The site on this bacterial methyltransferase domain-containing protein posed a mixed chemical problem. Aliphatic and aromatic side chains lay among hydroxyl groups, arginines and aspartates, so a binder had to cover greasy surface without stranding polar groups away from water.

Target sequence: MPNNQQFKLKTKFIGTRDVHEYRQTIGTWVSELDTVLEIGCEWGTTTVQIAPACSRVVGTDVSANCIDRARREHPECEFAVLDAFDVRAAADLASELDIERFSKIYIDMSGLSGYRSLLDTISLLTMYATVLRPEAIVIKSASLKHFANLCQPWRGHDGVSIKSRRQPAGD

The starting minibinder had 79 residues in three helices and met the target mainly through the second and third.

Starting sequence: FHKDLEKMSKEELASFFVTIVDMLLETDDVDMKIESTMGMHAVQKELEKRYDAASGKDKEAYGKILELAAELYKYILSI

All structures and outcomes here were computed, and they remain plausible predictions untested by experiment. Each mutant was built on the best design so far, called the reference, and compared with it.

## Mutant 1: Leu25Glu/Ile76Met

Binder Leu25 in helix 1 and Ile76 in helix 3 both rested against target Phe7, and Ile76 also touched target Thr126. Against the reference, the pair was predicted to leave a poorer binder. No reliable pose emerged. A charge beside the aromatic ring may have been unfavorable, but the two effects could not be separated.

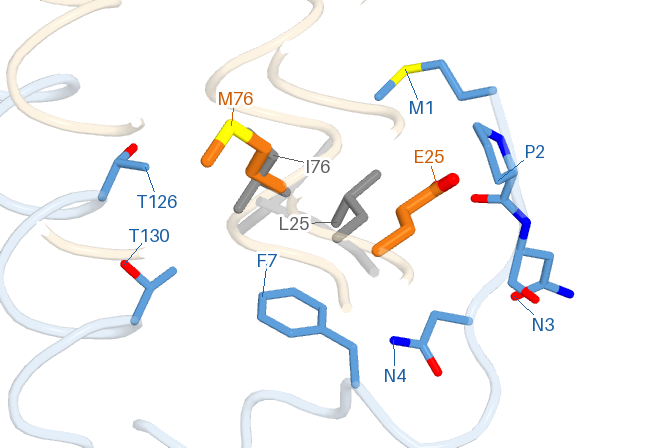
Leu25Glu/Ile76Met laid onto the earlier pose near target Phe7, Thr126 and Thr130, with old side chains gray, new ones orange and target residues blue. These views use one predicted model apiece and draw its polar contacts as dashes; the text follows the consensus of the predictions, so the two can differ.

## Mutant 2: Lys33Ala/Glu48Asn

In binder helix 2, Lys33 hydrogen-bonded to the target's Thr130 backbone and touched its Val131, while Glu48 leaned on target Arg116. Each sat near a like charge, target Arg133 and Asp120 respectively. Had these mutations been adopted, the target was expected to be held far more weakly. The placement was uncertain; lost contacts perhaps outweighed any relief from repulsion.

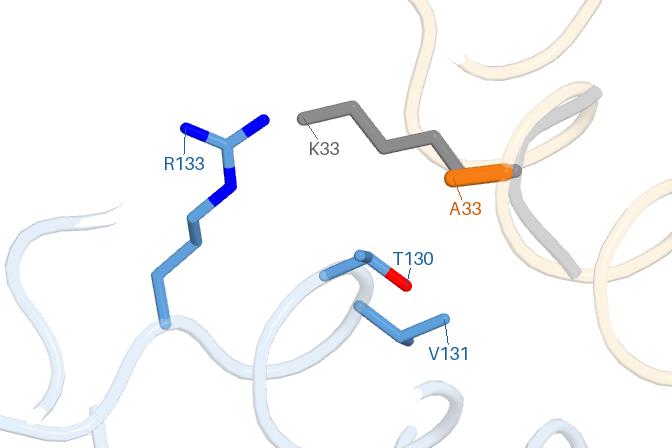
Lys33Ala beside target Thr130, Val131 and Arg133.

## Mutant 3: Leu77Ile

Binder Leu77, in helix 3, nestled against target Phe13, Leu125 and Thr126. The variant was dropped, predicted to bind worse. Isoleucine touched target Leu9 and Thr126 but left Phe13 and Leu125, and binder Leu24 lost target Thr130. Since both isomers are hydrophobic, branching nearer the backbone probably spoiled the fit.

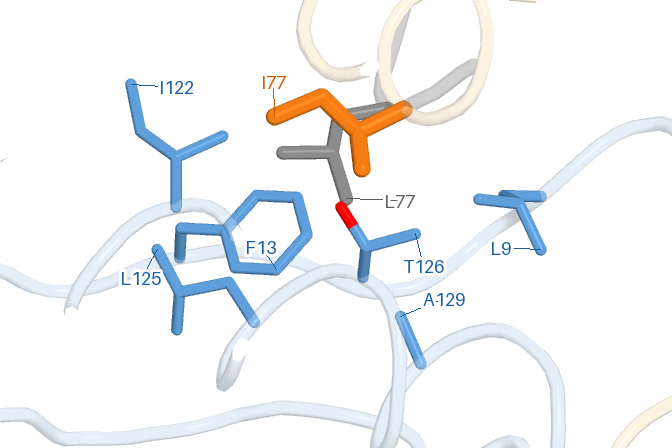
Leu77Ile among target Leu9, Phe13, Leu125 and Thr126.

## Mutant 4: Leu25Lys/Leu77Glu

Charges replaced two binder leucines, one lying on target Phe7 and the other on target Phe13, Leu125 and Thr126. Against the reference, the computed result was a much poorer binder. It had no dependable pose, plausibly because charged groups are costly to strip of water against nonpolar surface.

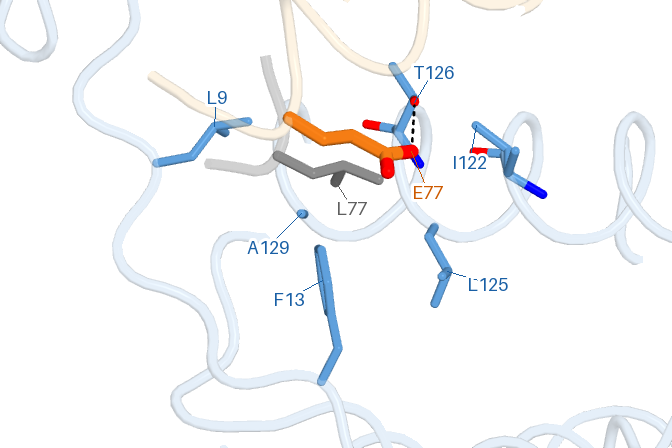
Leu77Glu near target Phe13, Leu125 and Thr126.

## Mutant 5: Ile79Gln

The binder's terminal Ile79 touched target Phe7 and shared a backbone hydrogen bond with target Leu9. With Ile79Gln adopted, the target was predicted to be held more tightly, and this became the reference. Glutamine kept both interactions, so contacts did not explain the gain. An amide may better suit a chain end open to water.

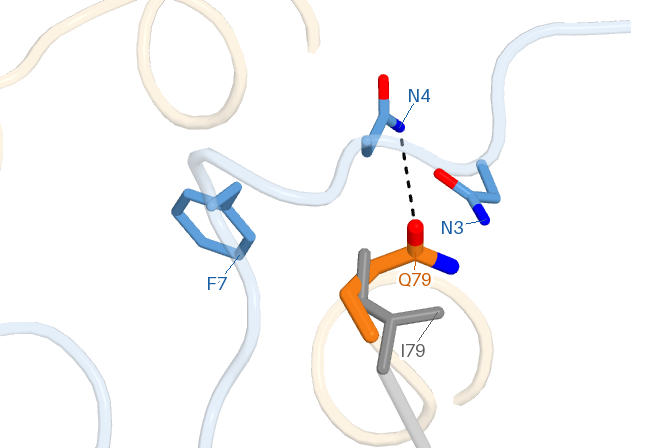
Ile79Gln beside target Asn3, Asn4 and Phe7.

## Mutant 6: Leu77Gln

A neutral, polar side chain replaced the binder leucine adjoining target Phe13, Leu125 and Thr126. The variant was discarded, with far worse modelled binding. No trustworthy pose was obtained, but the result suggested that this patch tolerated polarity poorly even without a charge.

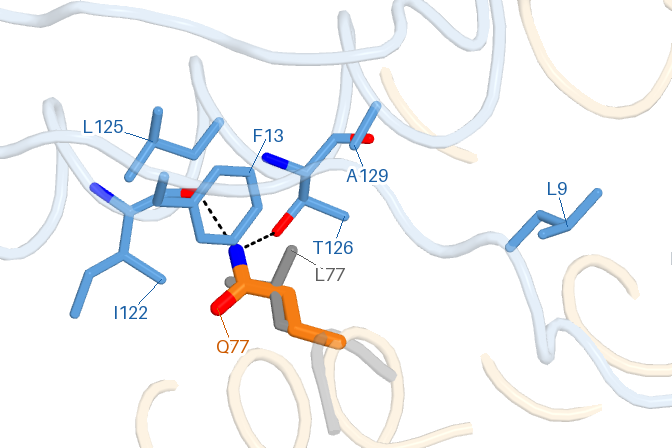
Leu77Gln facing target Phe13, Leu125 and Thr126.

## Mutant 7: Ile20Leu/Tyr75Ser

Neither binder Ile20, in helix 1, nor Tyr75, in helix 3, consistently touched the target in the reference. Together, the mutations were predicted to leave a better binder, and both were carried forward. Neither new residue made a lasting contact, and binder Gln79 lost its backbone bond to target Leu9. The interface therefore offered no explanation.

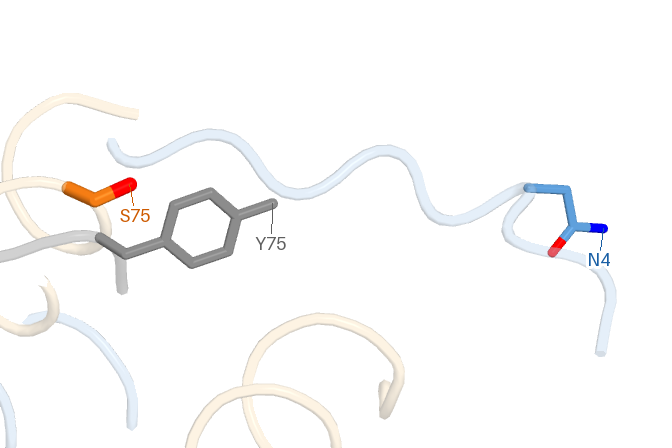
Tyr75Ser with target Asn4.

## Mutant 8: Lys74Ile/Ser75Tyr

Binder Lys74 and Ser75, neighbors in helix 3, had no stable target partners. With isoleucine installed and tyrosine restored, the target was expected to be held more tightly, making this the reference. Ile74 reached target Ile122, while Tyr75 still lacked a partner. The added hydrophobic contact was a plausible cause, though Lys74Ile was not tested alone.

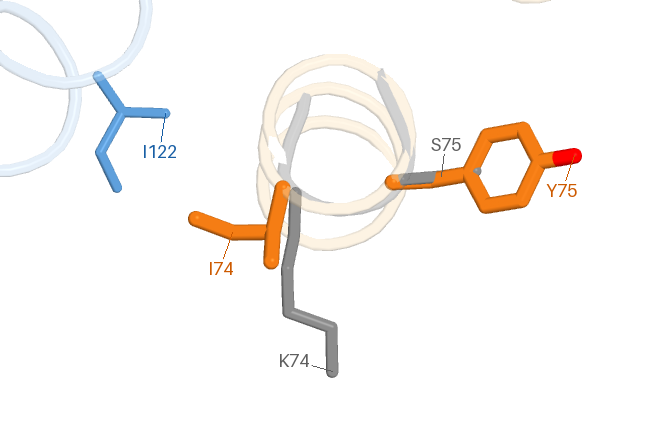
Lys74Ile/Ser75Tyr with target Ile122.

## Mutant 9: His41Thr/Gln44Met

In binder helix 2, His41 lay against target Phe85 and Met127 and hydrogen-bonded to Ser123. Binder Gln44 touched target Leu119 and hydrogen-bonded to Asp120. The variant was set aside, predicted to bind worse. Threonine kept histidine's partners, methionine traded the Asp120 bond for contact with target Ser123, and binder Met38 gained target Met127. Threonine may have filled the space less fully than the ring had.

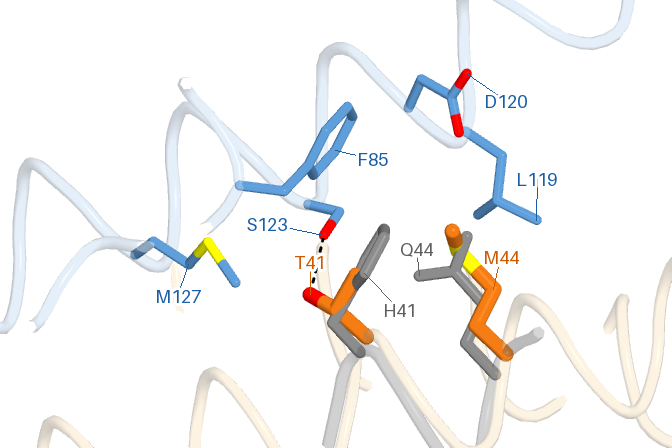
His41Thr/Gln44Met among target Phe85, Leu119, Asp120, Ser123 and Met127.

## Mutant 10: Glu35Asp/Gln44Trp

Binder Glu35, in helix 2, formed a salt bridge with target Arg88, while Gln44 engaged target Leu119 and Asp120. Against the reference, the pair was computed to give a poorer binder. Aspartate kept the bridge. Tryptophan retained only Leu119, with which binder Tyr73 lost contact. The bulky indole or the shorter acid could have been responsible.

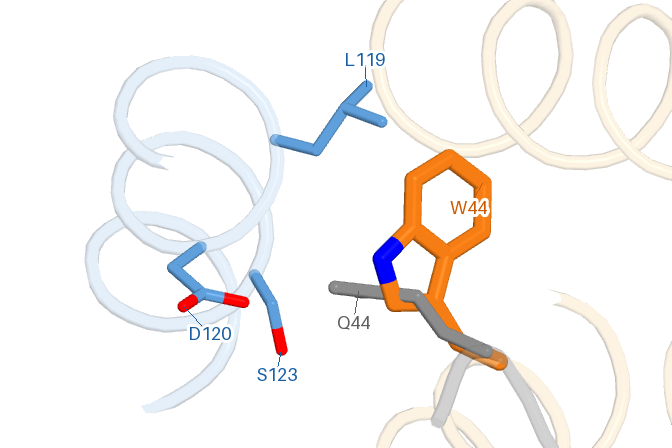
Gln44Trp beside target Leu119, Asp120 and Ser123.

## Mutant 11: Ile34Leu/Leu77Lys

Binder Ile34, in helix 2, sat against target Val87, Arg88 and Val131, and binder Leu77 against target Phe13, Leu125 and Thr126. Had both mutations been adopted, the predicted hold on the target would have been far weaker. The pose was unresolved. Given the earlier results at position 77, lysine seemed the likelier cause.

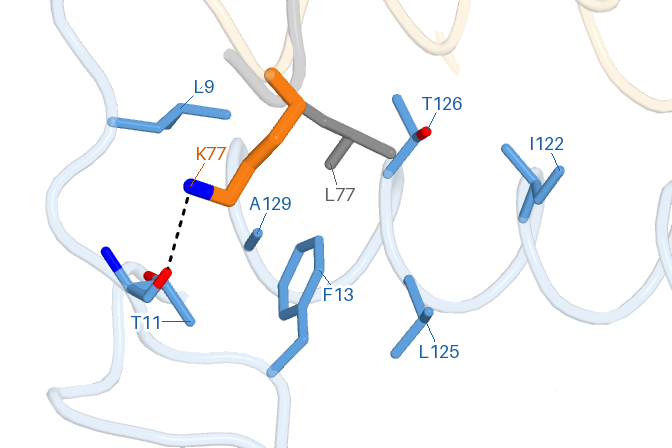
Leu77Lys near target Leu9, Phe13, Leu125 and Thr126.

## Mutant 12: Ile34Asp/Thr37Met

Binder Ile34 covered target Val87, Arg88 and Val131, and one turn along, Thr37 touched target Met127. The variant was dropped, expected to bind far worse. No convincing pose was found. Either a carboxylate against the valines or crowding by methionine might have disrupted the fit.

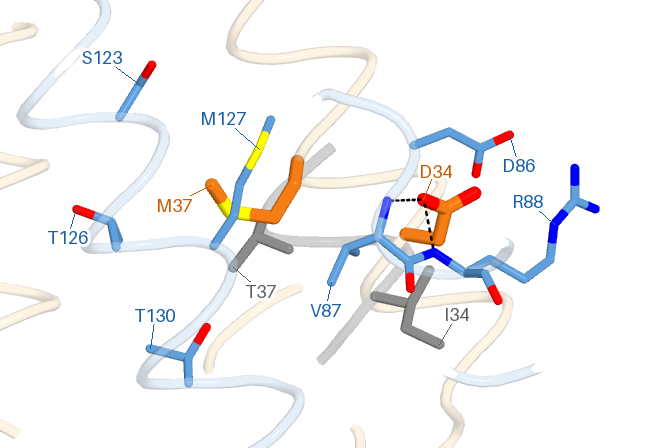
Ile34Asp/Thr37Met near target Val87, Arg88 and Met127.

## Mutant 13: Leu77Tyr

An aromatic side chain replaced the binder leucine seated on target Phe13, Leu125 and Thr126. Against the reference, Leu77Tyr was predicted to leave a much poorer binder. Tyrosine touched target Leu9, Phe13 and Thr126, hydrogen-bonding to the Thr126 side chain and the Ile122 and Thr126 backbones. However, binder Ile74 lost target Ile122, and binder Ile76 lost target Thr126. The larger ring probably displaced its neighbors at a cost the new bonds could not repay.

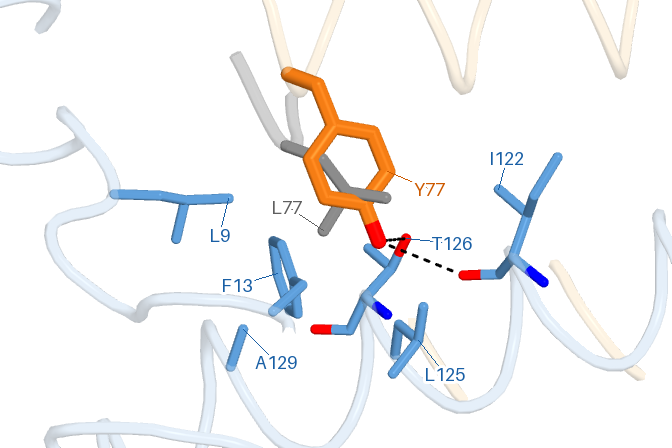
Leu77Tyr among target Leu9, Phe13, Ile122 and Thr126.

## Mutant 14: Ile34Asp

Here only binder Ile34, the partner of target Val87, Arg88 and Val131, was changed. With aspartate there, the target was expected to be held far more weakly. Asp34 formed a salt bridge with Arg88 but left both valines, and binder Asp31 lost its own bridge to that arginine. Hydrophobic contact had apparently been surrendered merely to exchange one ion pair for another.

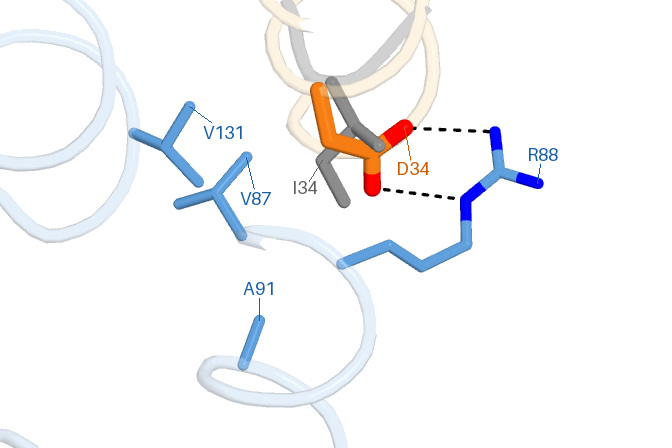
Ile34Asp beside target Val87, Arg88, Ala91 and Val131.

## Mutant 15: Glu48Ala

Binder Glu48 sat near the like charge of target Asp120. The variant brought no predicted gain or loss, so the reference stood. Alanine removed that charge pairing and touched target Arg116. The acid thus seemed dispensable, hinting that Lys33Ala had mattered more in mutant 2, although asparagine need not behave like alanine.

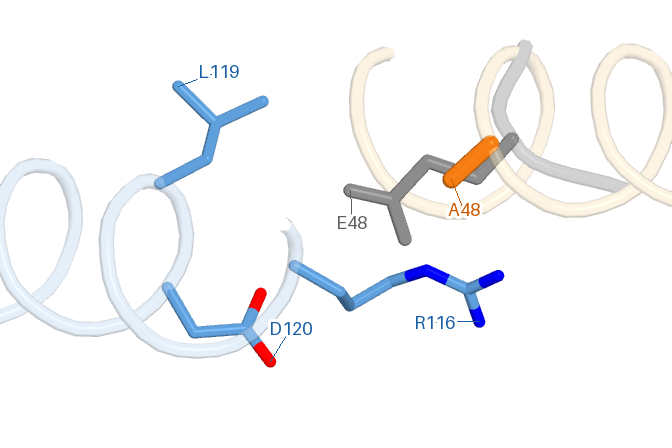
Glu48Ala near target Arg116, Leu119 and Asp120.

## Mutant 16: Glu26Lys/Tyr73Arg

Binder Glu26, in helix 1, only grazed target Pro2, Asn3 and Asn4. Binder Tyr73, in helix 3, spanned target Leu119, Ile122, Ser123 and Thr126, hydrogen-bonding to the serine. Against the reference, the pair left predicted binding about unchanged and was not kept. Lysine found no lasting partner, while arginine retained all but Leu119. Its long chain and polar tip probably stood in for tyrosine's ring and hydroxyl.

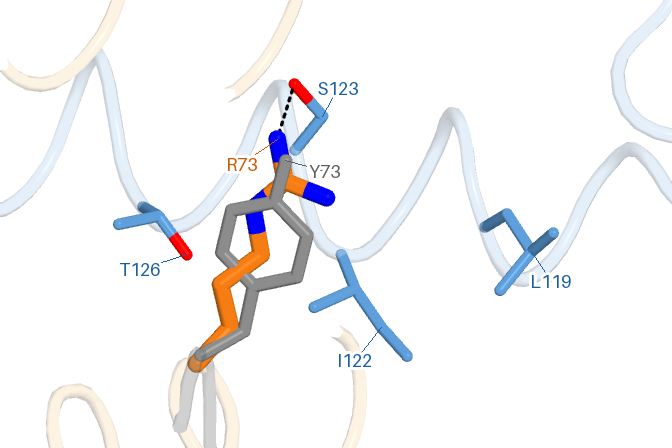
Tyr73Arg across target Leu119, Ile122, Ser123 and Thr126.

## Mutant 17: Leu77His/Gln79Leu

Binder Leu77 contacted target Phe13, Leu125 and Thr126. Binder Gln79 touched target Phe7 and had regained its backbone bond to Leu9. Had the mutations been adopted, the modelled hold on the target would have been weaker. Histidine touched target Leu9 and Phe13 and hydrogen-bonded to Thr126; Leu79 met target Asn4 and Phe7 without the backbone bond. Binder Ile74 also lost target Ile122, so disturbed packing along this end of the binder was a likely cause.

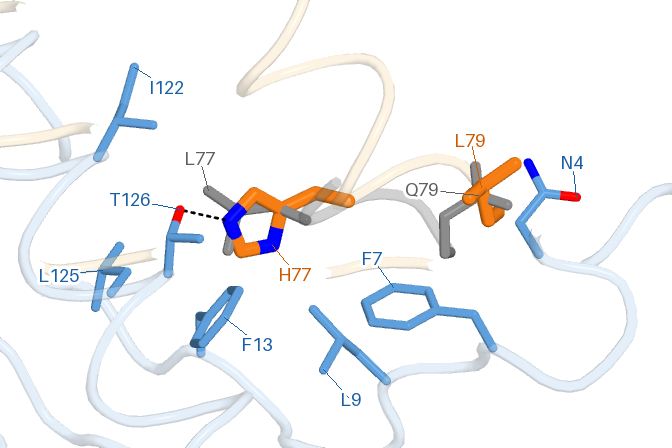
Leu77His/Gln79Leu among target Asn4, Phe7, Leu9, Phe13 and Thr126.

## Mutant 18: Gln44Met

Binder Gln44 rested on target Leu119 and hydrogen-bonded to Asp120. The variant showed no clear gain or loss in computed binding and was not carried forward. Methionine kept only Leu119, which binder Tyr73 no longer touched. The hydrogen bond therefore appeared expendable, pointing to His41Thr as the likelier liability in mutant 9.

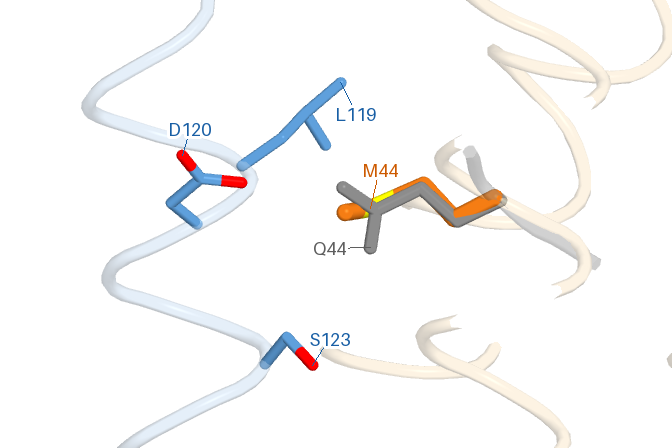
Gln44Met beside target Leu119, Asp120 and Ser123.

## The design and its target

The best design was mutant 8, which differed from the start by Ile20Leu/Lys74Ile/Ile79Gln. It had a confidently modelled interface and was predicted to bind far better than the starting design.

Final sequence: FHKDLEKMSKEELASFFVTLVDMLLETDDVDMKIESTMGMHAVQKELEKRYDAASGKDKEAYGKILELAAELYIYILSQ

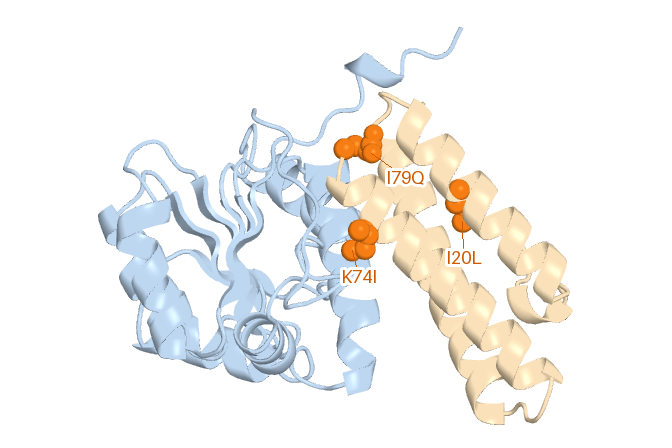
The final complex, with the target pale blue, the binder pale orange and side chains differing from the start as orange spheres.

The predictions favored two closely fitted hydrophobic anchors on the binder: Leu77 against target Phe13, Leu125 and Thr126, and Ile34 against target Val87, Arg88 and Val131. Between them, the evidence leaned toward binder His41 over target Phe85 and Met127, and binder Ile74 beside target Ile122. Glutamine was preferred to isoleucine at binder position 79, whereas positions 44, 48 and 73 tolerated methionine, alanine and arginine respectively.

The favored design also matched charges, pairing binder Asp31 and Glu35 with target Arg88, binder Lys45 with target Asp120, and binder Asp52 with target Arg116, though no bridge was tested alone. Binder Leu25 and Lys33 seemed worth keeping, on the evidence of double mutants only. The clearest things to avoid were an acid at binder position 34 and polar, charged or bulky groups at 77, where even isoleucine fell short. At both anchors, new polar interactions did not make up for lost nonpolar fit in predicted binding.